Interviewer: What surface does this minibinder cover?

Designer: A mostly helical face of small ribosomal subunit protein uS15 from Roseiflexus castenholzii, where hydrophobic side chains lie among arginines.

Interviewer: The target sequence is: MALEKDEKTAIITDYQIHSSDTGSPQVQVALLTERINGLIEHLKVHPHDHHSRRGLLKLVGRRRRLLAYLASKDKDAYRKLIDSLGLRR

The starting binder, our first baseline, is: SSRENLQEIIAELKEALDLSDEQVAALKEIVELAEEKKLSEEEIKEQVLERMPEIEDPSEKNVLVFQGMQLAMQLAEARREARRGGGQ

A model of the two together, with the target as the first chain:
């Protein structure tokens, strides 16, 4: 079983359809971060793929809003999430 | 055109990160400097830290640095296109 490939694809597809009310903010941010990093790596090789760049920025905005929600609700959870995902400094 | 795409991407980045007009102006200055001086990723990061200190969230800074690099590349291409089309 290809844990990384099949799980990522299923989670990414489900996340796009269900707009986040079925998972914790931490899970949703982690999934968005995987997709964002993938798009960043794609754009390093294909810098002219402006469709993917617009998709990247939509995901970045969504992640920003979820992080703001988490920070307003539980600052310690927010800081732990940022640290665990390598999103610090 | 490449310049129109550049402006659209900057507008989308403004919306995604809720940037102020001053922050957009700072971003444009960073992008122009990065293109002209061929700044490295680390040098762009230093410019973001200096010119946009109010952006404290590392997730936003990382995106700004990456997009700054990409926008500088797009600007360089837009300038090359202008030279090819504007030789007269």
């Amino acid at each position: 079983m290809a844990l990384e490939k099949d799980e990522k694809t299923a989670i990414i597809t489900d996340y796009q359809i269900h707009s986040s009310d079925t998972g914790s903010p931490q899970v949703q941010v982690a999934l968005l971060t995987e997709r964002i990093n993938g798009l960043i790596e794609h754009l390093k090789v294909h810098p002219h793929d402006h469709h993917s760049r617009r998709g990247l920025l939509k995901l970045v905005g969504r992640r920003r809003r979820l992080l703001a929600y988490l920070a307003s609700k539980d600052k310690d959870a927010y800081r732990k999430l940022i640290d665990s995902l390598g999103l610090r400094r | 055109s490449s310049r129109e795409n550049l402006q659209e991407i900057i507008a989308e980045l403004k919306e995604a990160l809720d940037l102020s007009d001053e922050q957009v102006a700072a971003l444009k200055e960073i992008v122009e400097l990065a293109e002209e001086k061929k700044l490295s990723e680390e040098e762009i990061k230093e410019q973001v830290l200096e010119r946009m200190p109010e952006i404290e969230d590392p997730s936003e800074k990382n995106v700004l640095v990456f997009q700054g690099m990409q926008l500088a590349m797009q600007l360089a291409e837009a300038r090359r296109e202008a030279r090819r089309g504007g030789g007269q």

How certain is what follows?

Designer: All structures and outcomes are computed predictions, plausible but untested by experiment.

Interviewer: In binder helix 1, Ile9 rests against target Arg53. What does I9M do?

Designer: Predicted affinity is higher, and this becomes the baseline. Met9 keeps that contact and adds a backbone hydrogen bond with Arg53. Its flexible side chain may fit better there.

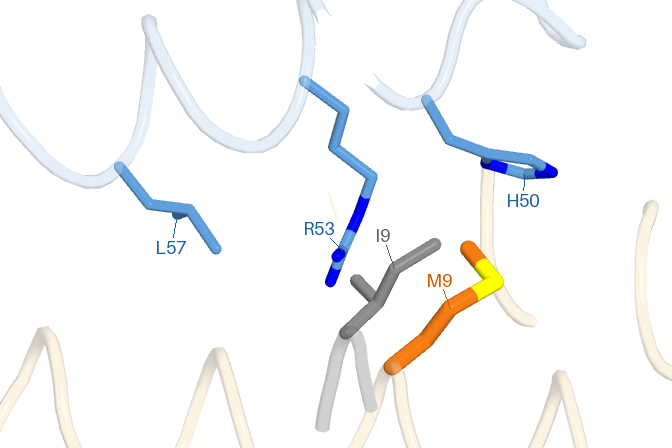
I9M beside target His50, Arg53 and Leu57, with the old side chain gray, the new one orange and target residues blue. Throughout, dashed lines are the polar contacts of just the one model drawn; only those that persist from model to model count as bonds in the text.

Interviewer: Further along, Ala16 touches target Leu57. What about A16S?

Designer: Predicted binding is about the same, so alanine stays. Serine keeps the contact and hydrogen-bonds to Leu57's backbone, probably fitting because it is also small.

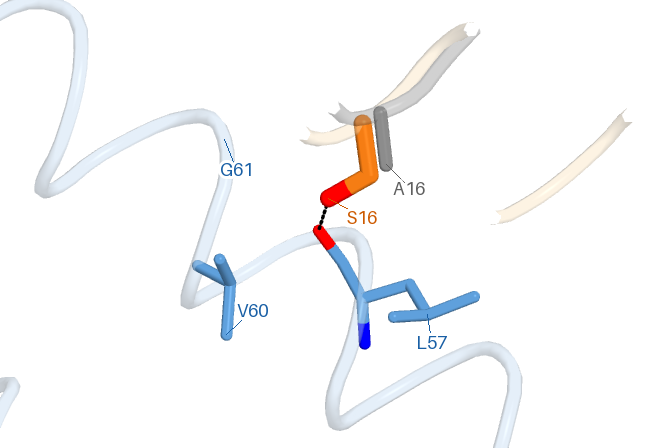
A16S near target Leu57, Val60 and Gly61.

Interviewer: Take L17M, S59Y and F66Y together. Binder Leu17 and Ser59 make backbone hydrogen bonds with target Arg64 and Arg63, respectively. Phe66, in helix 4, covers target Ile40, Leu43, Lys44 and Leu56.

Designer: Predicted affinity hardly moves, and the baseline stands. Met17 keeps its bond, while Tyr59 reaches target Thr33, Asn37, Arg63 and Leu87. Tyr66 hydrogen-bonds to Lys44 but leaves the leucines, so gains and losses may cancel.

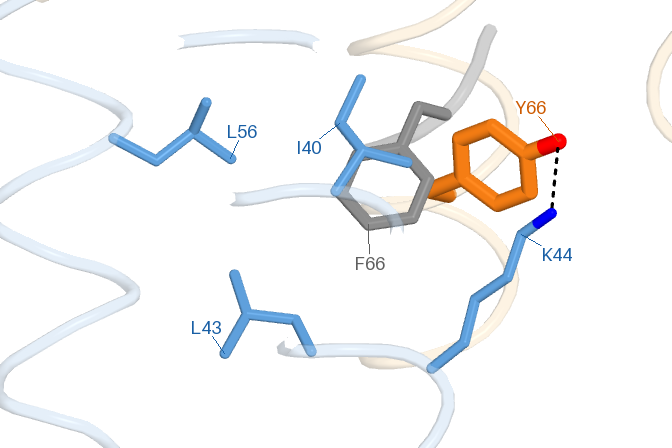
F66Y with target Ile40, Leu43, Lys44 and Leu56.

Interviewer: How does A16N fare, at the alanine touching target Leu57?

Designer: Predicted binding is much weaker. Asn16 still meets Leu57, but the binder shifts, and its Met9 and Glu12 lose their interactions with target Arg53. Asparagine seems too large here.

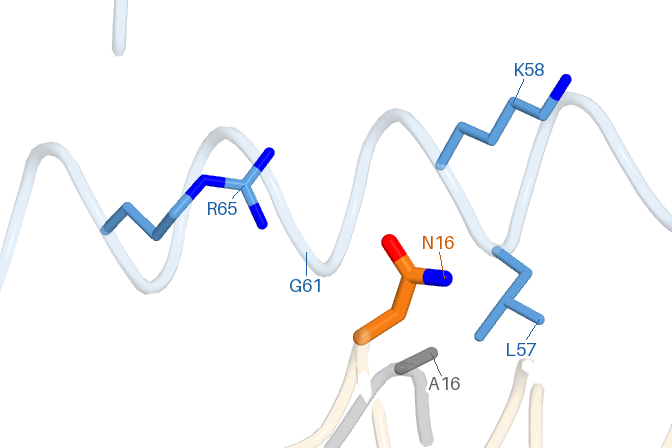
A16N among target Leu57, Lys58, Gly61 and Arg65.

Interviewer: And A16W with D57I and V63R? Binder Ala16 and Val63 sit against target Leu57 and Val60, while the binder's loop residue Asp57 grazes target Leu67, Tyr78 and Ile82.

Designer: This variant has far lower predicted affinity and cannot be placed reliably on the target. Crowding by tryptophan, loss of aspartate or added positive charge could each contribute.

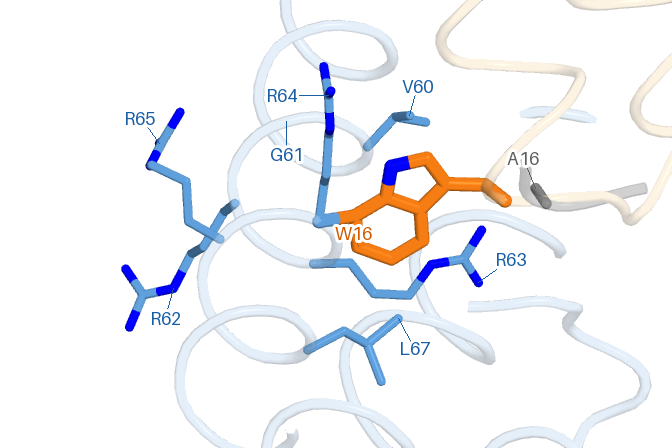
A16W, with the old binder overlaid on the new pose, near target Val60, Gly61 and Arg64.

Interviewer: Gln67, in binder helix 4, hydrogen-bonds to target Arg53. What happens with Q67L?

Designer: Predicted binding is stronger, so Leu67 joins Met9 in the baseline. It lies against target Arg53 and Leu57. In this setting, nonpolar packing apparently outweighs the lost hydrogen bonding.

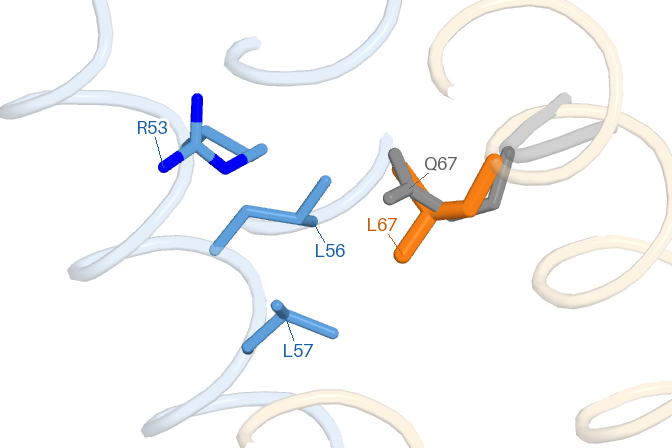
Q67L facing target Arg53, Leu56 and Leu57.

Interviewer: Consider L17D, Q70I and M73Y. Binder Leu17 has its backbone bond with target Arg64, Gln70 skims target Leu43 and Pro47, and Met73 leans on that proline.

Designer: Predicted affinity is far lower. No dependable pose emerges, so contacts cannot explain it. A charge near target Val60 might be costly, but no replacement is isolated.

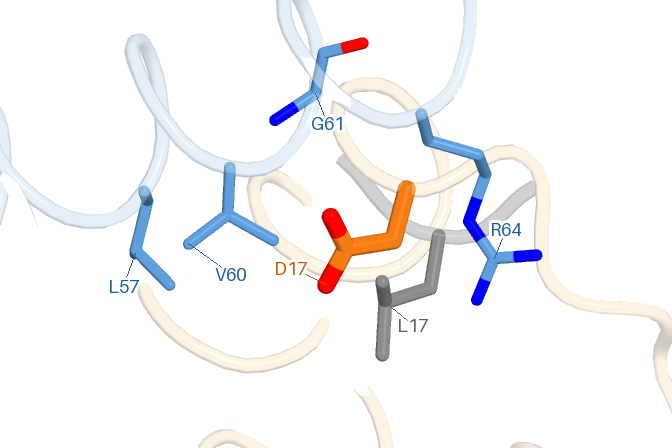
L17D near target Leu57, Val60, Gly61 and Arg64.

Interviewer: What about L17M alone, at that backbone bond with target Arg64?

Designer: There is little change in predicted binding, and leucine stays. The pose shifts, but Met17 keeps the bond and touches target Val60. One hydrophobic side chain seems to substitute for another.

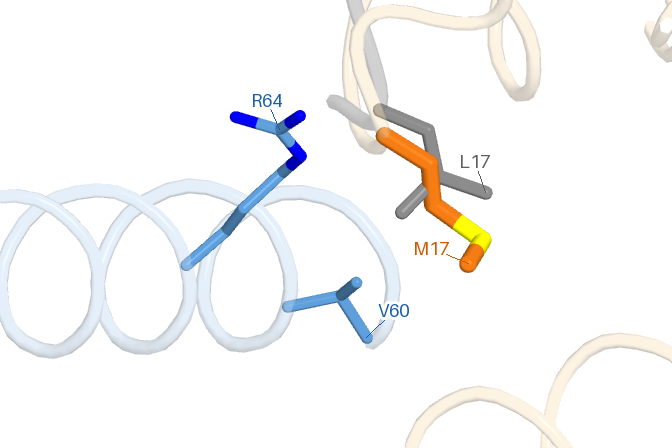
L17M beside target Val60 and Arg64.

Interviewer: How about N5L, D18G and Q70L? Binder Asn5 touches and hydrogen-bonds to target His50. Asp18 only brushes target Arg64, as Gln70 does target Leu43 and Pro47.

Designer: Predicted affinity is similar, so none is kept. Leu5 contacts His50 without the hydrogen bond, Gly18 remains peripheral, and Leu70 settles on Pro47. Added packing may offset lost polar contacts.

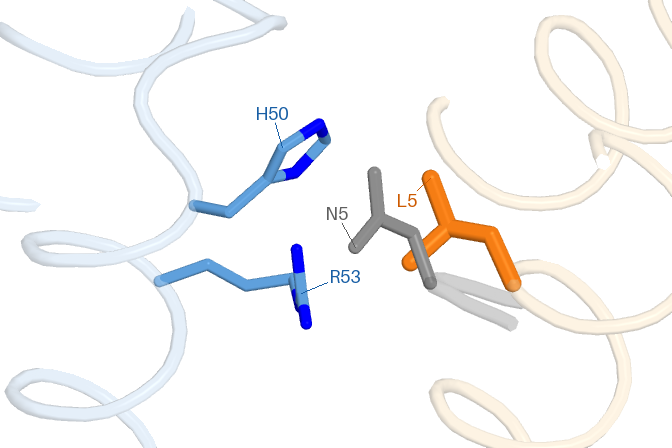
N5L near target His50 and Arg53.

Interviewer: In this baseline, binder Asp57 hydrogen-bonds to target Tyr78. What follows from D57Y?

Designer: Much weaker predicted binding. Tyr57 rests against Tyr78 without that bond, and binder Pro58 and Ser59 lose interactions with target Ile82 and Arg63. The ring probably disturbs this stretch, and it removes a negative charge from a basic neighborhood.

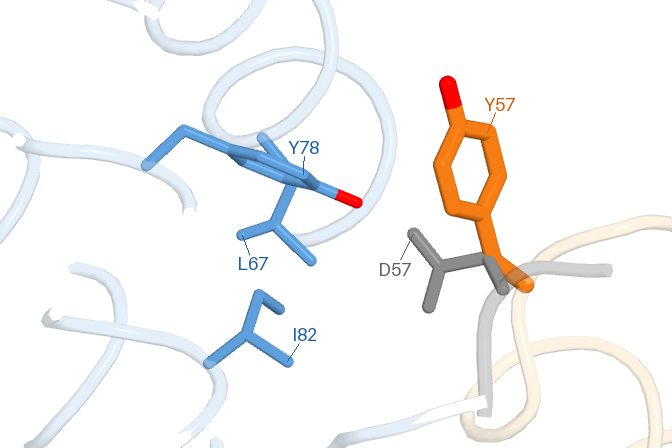
D57Y with target Leu67, Tyr78 and Ile82.

Interviewer: Suppose E8W, L17E and N62S come together. Binder Glu8 and Asn62 scarcely reach target Arg54 and Leu87, while Leu17 has its backbone bond with target Arg64.

Designer: Predicted affinity is much lower. Trp8 meets target His50, Glu17 forms a salt bridge with Arg64, and Ser62 grazes target Arg63. Binder Asp57, Pro58 and Ser59 lose contacts, which may matter more, though the responsible replacement is unclear.

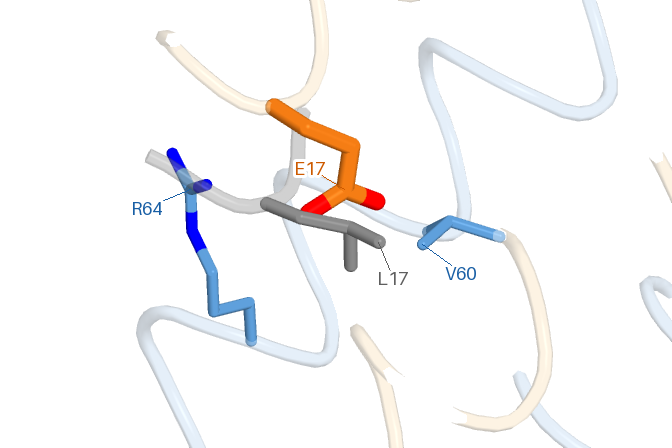
L17E beside target Val60 and Arg64.

Interviewer: Binder Ser59 touches target Leu87 and has a backbone bond with target Arg63. Does S59T matter?

Designer: Predicted binding is essentially unchanged, so serine remains. Thr59 contacts target Ile36 and Arg63 and hydrogen-bonds to the latter, plausibly filling a similar role.

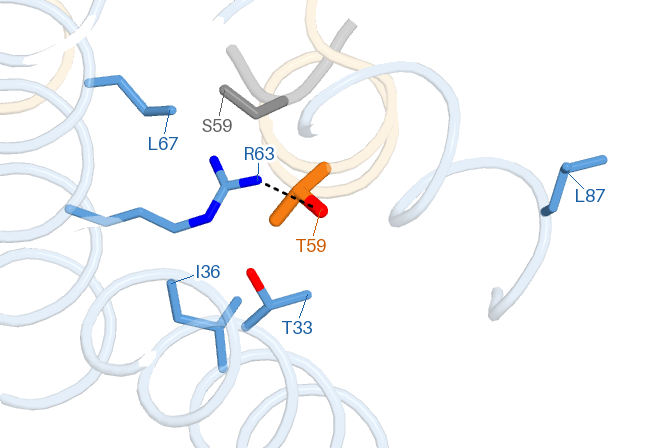
S59T among target Thr33, Ile36, Arg63 and Leu87.

Interviewer: What does D57W do, where the aspartate bonds to target Tyr78?

Designer: It gives far lower predicted affinity. Trp57 still hydrogen-bonds to Tyr78 and also touches target Arg64, but binder Leu17 loses its bond there and Pro58 leaves target Ile82. Bulk or lost charge thus seems a better explanation for both aromatic replacements than the Tyr78 bond.

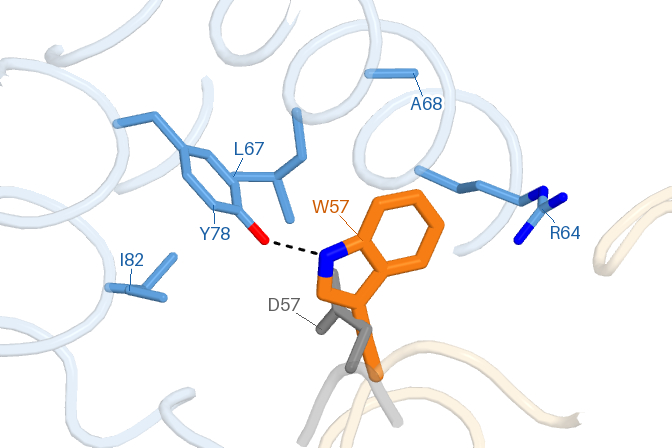
D57W near target Arg64, Leu67, Tyr78 and Ile82.

Interviewer: And N5E, at the asparagine bonded to target His50?

Designer: Predicted affinity stays about level, and the baseline holds. Glu5 keeps the His50 interactions and adds a salt bridge with target Arg54, perhaps too exposed to water to contribute much.

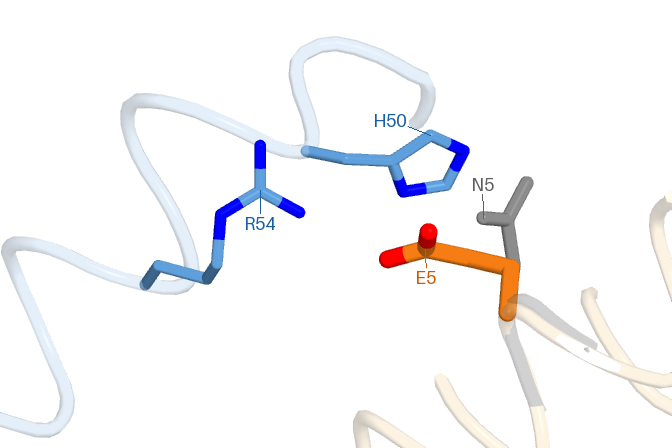
N5E beside target His50 and Arg54.

Interviewer: Binder Phe66 spans target Ile40, Leu43, Lys44 and Leu56. What comes of F66V?

Designer: Comparable predicted binding, with phenylalanine retained. Valine reaches only Leu43 and Lys44, suggesting that the ring's wider coverage is dispensable.

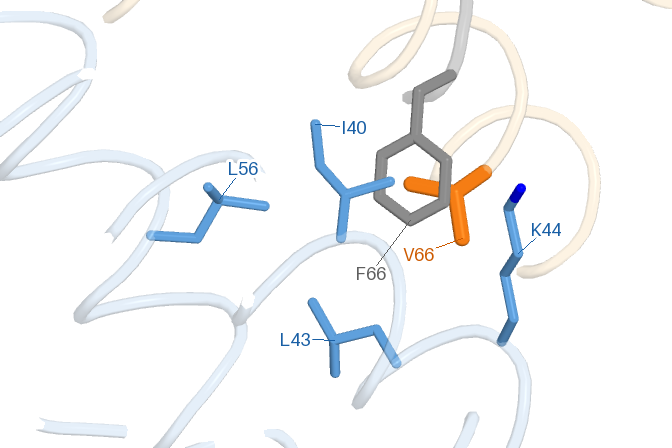
F66V with target Ile40, Leu43, Lys44 and Leu56.

Interviewer: What about N5K, L17M and L67Q? Binder Asn5 bonds to target His50, Leu17 has its backbone bond with target Arg64, and Leu67 lies against target Arg53 and Leu57.

Designer: Predicted affinity is slightly higher, making this the baseline. Lys5 touches His50, though close to the like charge of target Arg54, and Met17 keeps its bond. Binder Gln67 and Met9 regain hydrogen bonds with Arg53, while binder Asp57 forms a salt bridge with target Arg63. Since leucine alone is preferred at position 67, the gain probably depends on the combination.

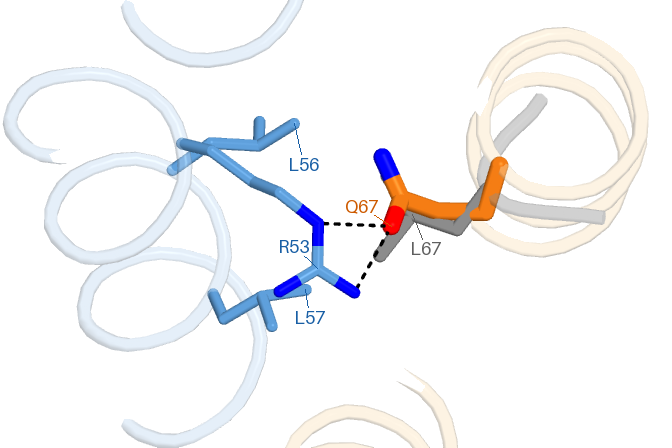
L67Q facing target Arg53, Leu56 and Leu57.

Interviewer: Which variant leads overall?

Designer: That one, carrying N5K, I9M and L17M, with much stronger predicted binding than the start. Its sequence is: SSREKLQEMIAELKEAMDLSDEQVAALKEIVELAEEKKLSEEEIKEQVLERMPEIEDPSEKNVLVFQGMQLAMQLAEARREARRGGGQ

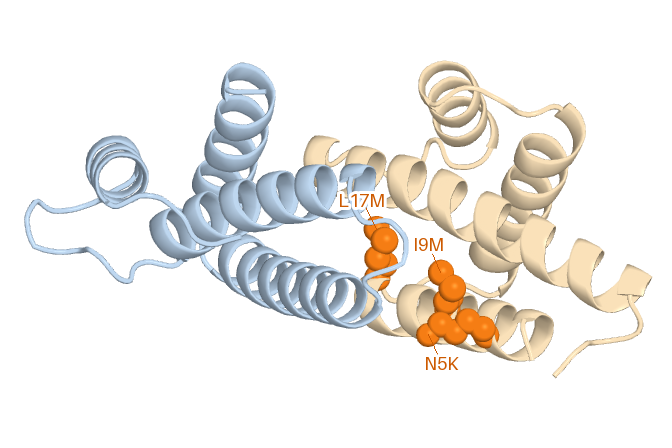
The final complex, with the target pale blue, the binder pale orange and the N5K, I9M and L17M side chains as orange spheres.

Interviewer: What does this target want from a binder?

Designer: The predictions favor binder helices 1 and 4 meeting around target Arg53 and Leu57, with methionine at position 9 and a small residue, alanine or serine, at 16. Position 67 takes leucine for packing or glutamine for hydrogen bonding, depending on the other replacements.

They also favor leucine or methionine at 17 and aspartate at 57. Binder Val63, Phe66 and Met73 supply nonpolar contact with target Val60, Leu43 and Pro47, although valine suffices at 66. Binder Glu12, Glu41 and Glu60 pair with target Arg53, Lys44 and Arg64, while positions 5 and 59 tolerate some variety.

The predictions argue against larger residues at binder position 16 and aromatic rings at 57. Acids at 17 and arginine at 63 are also suspect, though they appear only alongside other replacements.